# Two Helices Against a PAP2 Phosphatase: Reading an Interface One Replacement at a Time

We begin with two sequences. The target is a bacterial phosphatase PAP2 family protein, possibly just one domain of it; enzymes of this family remove phosphate groups from their substrates.

Target sequence: MVDTRAAVEAFDDRVEGWVDRVRGRPGLDRLFYSLSAVGDHGMIWLGFGLARSLRTADPIRSSLRFAALLGAESLLVNGLVKSLFDRTRPVHEGVRPLHLRQPLTSSFPSGHASSAFMSAVLLAEGSDGAAAYYTLASLVATSRCYVRIHHASDVVAGAAIGLGLGHLARRFDAAGWRNTIRGPRQGEA

The binder is a minibinder of 64 residues.

Starting binder sequence: DLKKIILKFLDKMFEKQKKKLLKKIKKPKTPKEKKEMKKIVKEEIEMLKMDFKIYKIIVIIAFL

Now the site. On the target, helices supply Ala68, Gly71, Ser74, Leu75, Asn78, Gly79, Leu80, Lys82, Ser83 and Leu84. Loops add His41, Phe85, Asp86, Arg101, Pro103, Leu104 and Thr105. It is a largely nonpolar surface with polar and charged spots around it.

The binder meets it with two helices. On helix 1, Phe9 and Met13 rest against target Leu80, and Leu10 against target Leu75. Lys16 touches target Ser83, while the side chains of Gln17 and Lys20 hydrogen-bond to target backbone. Leu21 and Lys24 reach target Leu104. On helix 2, Ile40 also meets Leu104, Glu44 forms a salt bridge with target Arg101, and Met47 lies against that arginine. Phe52 touches target Gly79, Tyr55 hydrogen-bonds to target Ser74, and Ile58 contacts target Gly71.

Every structure and every outcome here is computed, not measured at the bench.

Each mutant is compared with the incumbent, the leading design at that moment. The starting design is the first incumbent.

## Mutant 1: K20P and F52M

Two replacements arrive together: K20P on helix 1 and F52M on helix 2. The pair underperforms the incumbent in silico, so neither is kept.

In the incumbent, the Lys20 side chain hydrogen-bonds to the backbone of target Lys82, Ser83 and Phe85, and Phe52 sits against target Gly79. The model places neither new side chain with confidence. Proline has no amine with which to replace lysine's hydrogen bonds, which may contribute, but the two effects cannot be separated.

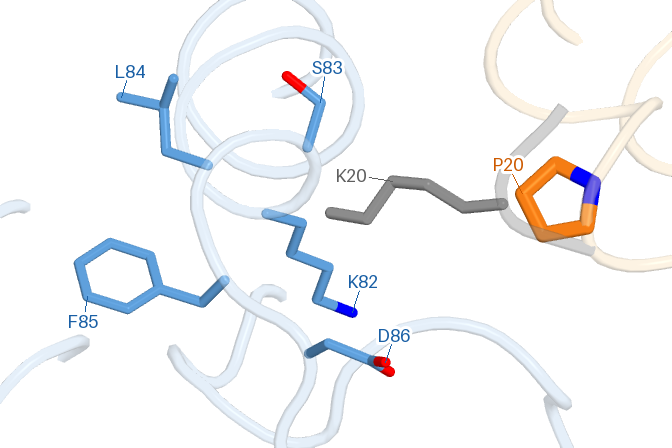
Close-up of K20P, with the old side chain in gray, the new one in orange, and target residues Lys82, Ser83, Leu84, Phe85 and Asp86 in blue. Dashes in these pictures mark polar contacts in a single prediction; a bond that most other predictions lack is treated as absent in the text.

## Mutant 2: L21F and I40V

Here L21F, on helix 1, is paired with I40V, on helix 2. Predicted binding is weaker, and the starting design remains the incumbent.

Both original residues touch target Leu104, one from each helix. One replacement is bulkier and aromatic, the other slightly smaller, and all four side chains are nonpolar. Neither newcomer gets a reliable position in the model. A change of size on both sides of the same leucine may upset the fit, though we cannot say which replacement matters more.

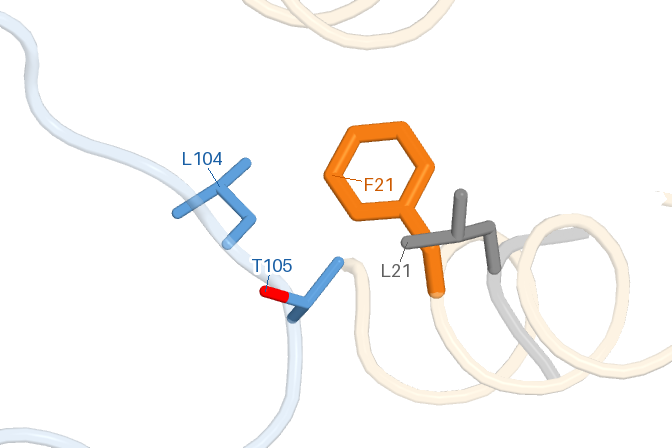
Close-up of L21F beside target residues Leu104 and Thr105.

## Mutant 3: L10I

One replacement on helix 1: L10I. By the model, this mutant is more likely to bind, and it becomes the incumbent, carrying Ile10 forward.

Leucine and isoleucine are both nonpolar and the same size; only the branching differs. Before and after, residue 10 rests against target Leu75. The contacts therefore do not explain the gain. A subtle difference in shape is possible, but that is a guess.

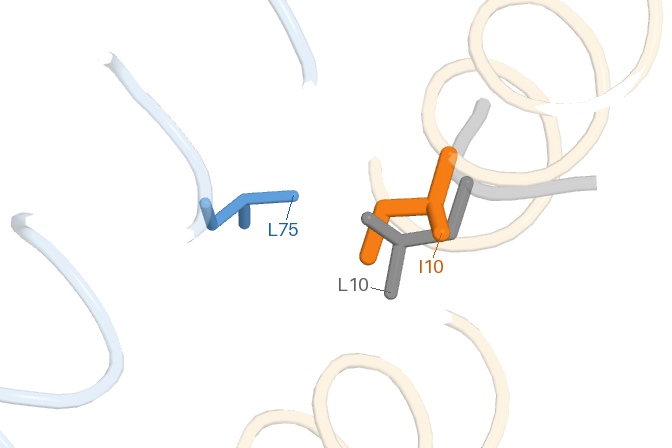
Close-up of L10I beside target residue Leu75.

## Mutant 4: M47F

On helix 2, M47F exchanges a flexible nonpolar chain for an aromatic ring. The predicted effect is neutral, and the incumbent stays.

Met47 lies against target Arg101. Phe47 keeps that contact and adds target Asp40 and His41. Nearby, Val41 gains target Leu104, Met50 gains His41, and Asp51 hydrogen-bonds to His41. On helix 1, however, Phe9 loses Leu80, Gln17 loses its packing on Ser83, and Lys20 loses its hydrogen bond to the Phe85 backbone. Gains at one edge probably offset losses at the other.

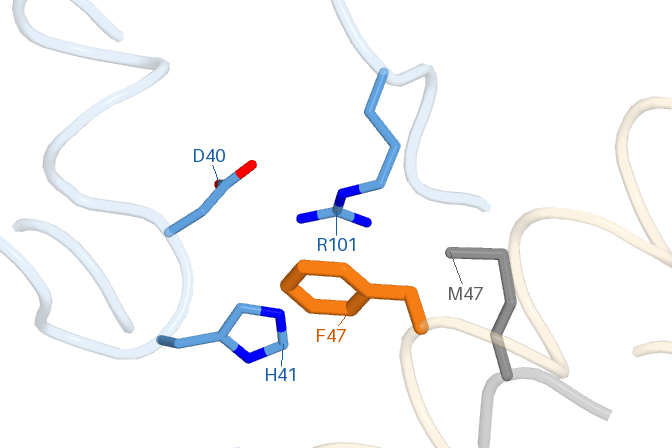
Close-up of M47F beside target residues Asp40, His41 and Arg101.

## Mutant 5: F9Y

F9Y adds a single hydroxyl group to a ring on helix 1. The result is a predicted loss, and Phe9 stays.

Phe9 rests against target Leu80. Tyr9 holds no steady contact with the target at all, and Glu44, over on helix 2, loses its hydrogen bond to the backbone of target Leu104. A likely reason is polarity: the added hydroxyl suits a leucine contact less well than a plain ring does.

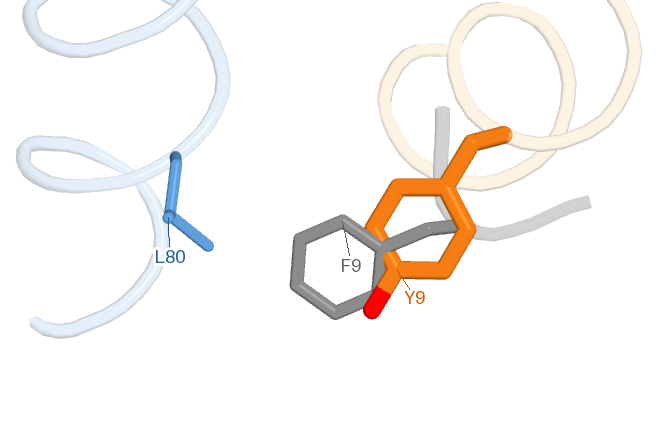
Close-up of F9Y beside target residue Leu80.

## Mutant 6: K16E

K16E reverses the charge at a helix 1 position. The mutant comes out level with the incumbent in silico, so it is not carried forward.

Lys16 packs against target Ser83; Glu16 makes only marginal contact there. Lys24 also loses its salt bridge with target Asp86. On those contacts alone we might expect a decline, and the model does not show one. Serine is uncharged, so perhaps the sign of the charge matters little at this spot.

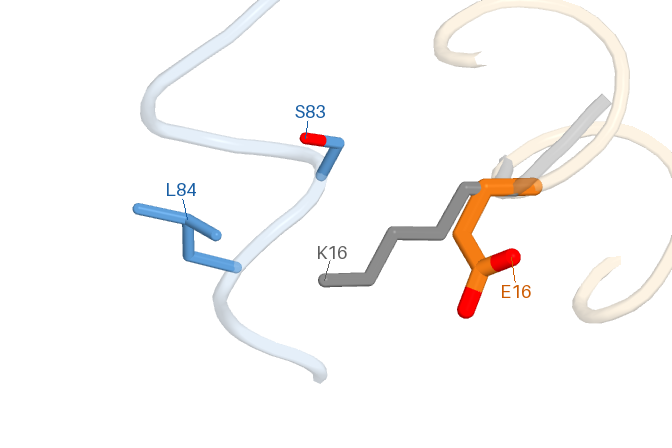
Close-up of K16E beside target residues Ser83 and Leu84.

## Mutant 7: Y55K

On helix 2, Y55K replaces an aromatic residue with a charged, flexible one. This mutant is less likely to bind, by the model, and Tyr55 remains.

Tyr55 does two jobs. It hydrogen-bonds to target Ser74, both side chain and backbone, and it packs against Ser74 and Leu75. Lys55 has no dependable placement. Lysine can still hydrogen-bond, but it lacks the ring, and its charge is a poor match for Leu75; that probably accounts for some of the loss.

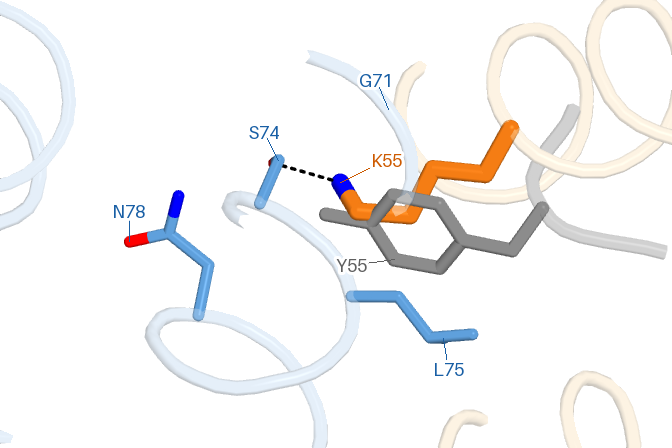
Close-up of Y55K beside target residues Gly71, Ser74, Leu75 and Asn78.

## Mutant 8: I10E

Back to position 10 on helix 1, now with I10E. Predicted binding is weaker than the incumbent's, and Ile10 is retained.

Ile10 rests on target Leu75, one nonpolar side chain against another. Glu10 brings a negative charge to that contact, and the model cannot settle where it goes. Charge facing leucine is the likely problem.

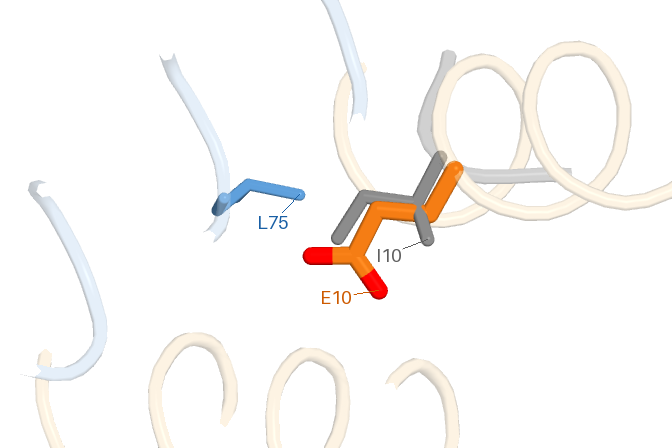
Close-up of I10E beside target residue Leu75.

## Mutant 9: Q17H and K49A

Two replacements again: Q17H on helix 1 and K49A on helix 2. Together they outperform the incumbent in silico, and both are carried forward.

Gln17 hydrogen-bonds to the backbone of target Asn78 and Gly79 and packs on Ser83. His17 keeps all of that and also packs against Gly79 and Lys82. Residue 49 has no steady target contact as either lysine or alanine. Elsewhere, Ile58 gains target Ala68, while Glu44 loses Pro103. The broader contact of His17 may help, but the pair was tested as a pair, so a share for K49A cannot be excluded.

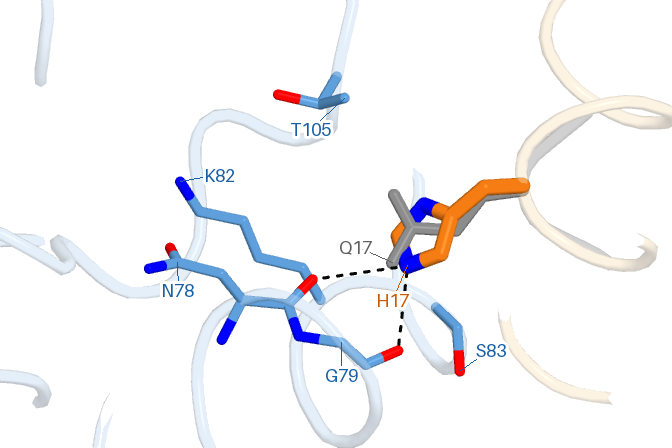
Close-up of Q17H beside target residues Asn78, Gly79, Lys82, Ser83 and Thr105.

## Mutant 10: K16Y

Position 16 returns with K16Y, an aromatic ring in place of a charged chain. The predicted effect is negative, and Lys16 stays.

Tyr16 still packs against target Ser83, so the local contact survives. What disappears is on helix 2, where Phe52 no longer touches target Gly79. The bulky ring may disturb the surroundings, but the contacts give only a partial explanation.

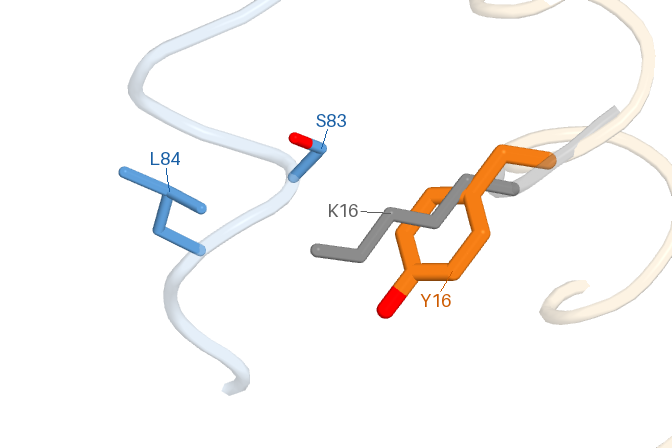
Close-up of K16Y beside target residues Ser83 and Leu84.

## Mutant 11: K20E

K20E turns a positive charge negative on helix 1. The mutant underperforms by a wide margin in silico, and the incumbent keeps Lys20.

Lys20 hydrogen-bonds to the backbone of target Lys82, Ser83 and Phe85 and packs against Asp86. Glu20 instead puts its negative charge close to that aspartate. Glu44 also loses its hydrogen bond to the Leu104 backbone. Repulsion between like charges is the natural inference.

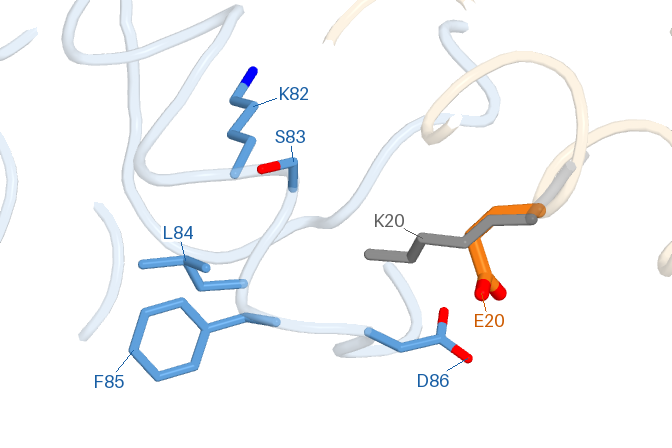
Close-up of K20E beside target residues Lys82, Ser83, Leu84, Phe85 and Asp86.

## Mutant 12: I10L and H17Q

This mutant combines I10L and H17Q, restoring the starting residues at both helix 1 positions while Ala49 stays. It brings a large predicted loss, and Ile10 and His17 are kept.

Leu10 still meets target Leu75. Gln17 keeps its hydrogen bonds to the Asn78 and Gly79 backbone and adds one to Ser83, but its packing on Gly79 and Lys82 goes. Met13 swaps Leu75 and Gly79 for Ser83, and Glu44 loses its hydrogen bond to the Leu104 backbone. The lost packing may matter, yet the size of the drop belongs to the pair.

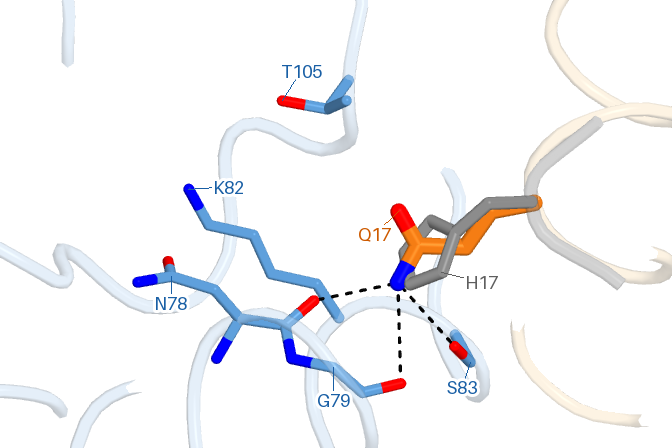
Close-up of H17Q beside target residues Asn78, Gly79, Lys82, Ser83 and Thr105.

## Mutant 13: Y55V

Helix 2 again, with Y55V: nonpolar, compact, and without a ring or hydroxyl. Predicted binding is much weaker, and Tyr55 holds its place.

Tyr55's hydrogen bonds to target Ser74 and its packing on Ser74 and Leu75 have no confident substitute in the model. Valine suits a leucine neighbor but cannot hydrogen-bond through its side chain. Together with Y55K, this suggests that the site wants the ring and the hydroxyl in one residue.

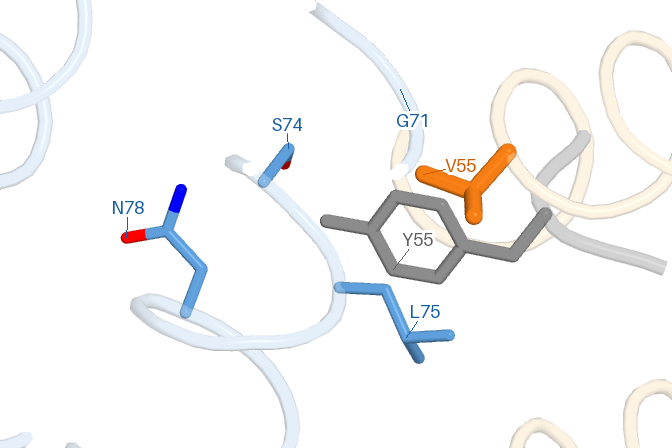
Close-up of Y55V beside target residues Gly71, Ser74, Leu75 and Asn78.

## Mutant 14: E44W

E44W trades a negative charge on helix 2 for a large aromatic side chain. By the model it is far less likely to bind, and Glu44 remains.

Glu44 has a salt bridge with target Arg101, a hydrogen bond to the Leu104 backbone, and packing on Leu104. Trp44 packs on target Gln102, Pro103 and Leu104, but the salt bridge is gone. Met47 also loses Arg101, and Ile58 loses Ala68. Extra packing apparently does not repay the lost charge pairing.

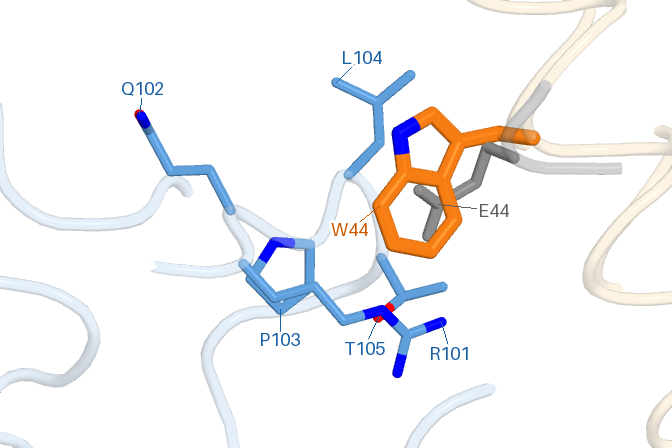
Close-up of E44W beside target residues Arg101, Gln102, Pro103, Leu104 and Thr105.

## Mutant 15: M13L

On helix 1, M13L swaps one nonpolar side chain for a more compact one. The outcome is a predicted gain, and Leu13 joins the incumbent.

Met13 touches target Leu75, Gly79 and Leu80; Leu13 keeps only the last two. Phe52 also loses Gly79. Fewer contacts, then, and a better prediction: the contacts do not explain it. Leucine's lower flexibility could be a factor, but that remains tentative.

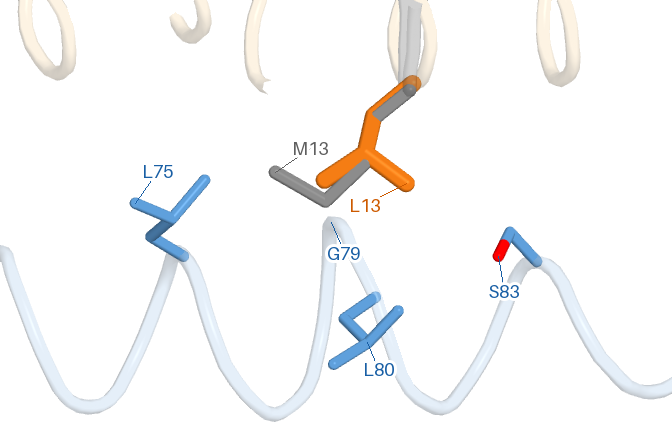
Close-up of M13L beside target residues Leu75, Gly79, Leu80 and Ser83.

## The design we end with

The last incumbent is the overall best, and it is predicted to be far better than the starting design. It carries L10I, M13L, Q17H and K49A.

Final binder sequence: DLKKIILKFIDKLFEKHKKKLLKKIKKPKTPKEKKEMKKIVKEEIEMLAMDFKIYKIIVIIAFL

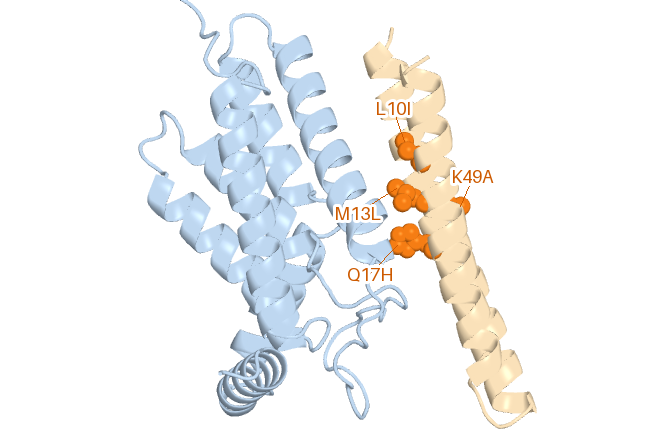
The whole final complex, with the target in pale blue, the binder in pale orange, and the side chains that differ from the start as orange spheres.

## What this target wants from a binder

On helix 1, the predictions favor nonpolar side chains facing target Leu75, Gly79 and Leu80. Isoleucine does best at position 10, where glutamate loses; leucine beats methionine at 13; and phenylalanine is preferred to tyrosine at 9.

Further along, Lys20 should stay positive beside Asp86, and glutamate is the replacement to avoid. Position 17 favors a side chain that can reach the Asn78 and Gly79 backbone. Histidine looks better than glutamine, although it was never tested alone. Position 16 tolerates glutamate but not tyrosine.

On helix 2, Glu44 pairs with Arg101, and even a large aromatic is no substitute. Tyr55 combines packing with hydrogen bonding at Ser74, and neither lysine nor valine replaces it. Position 47 accepts methionine or phenylalanine about equally.

Around Leu104, the model favors keeping Leu21 and Ile40 together, though which of them matters more is unresolved. The general lesson is to match each patch's chemistry before adding bulk, and not to judge a replacement by its contacts alone.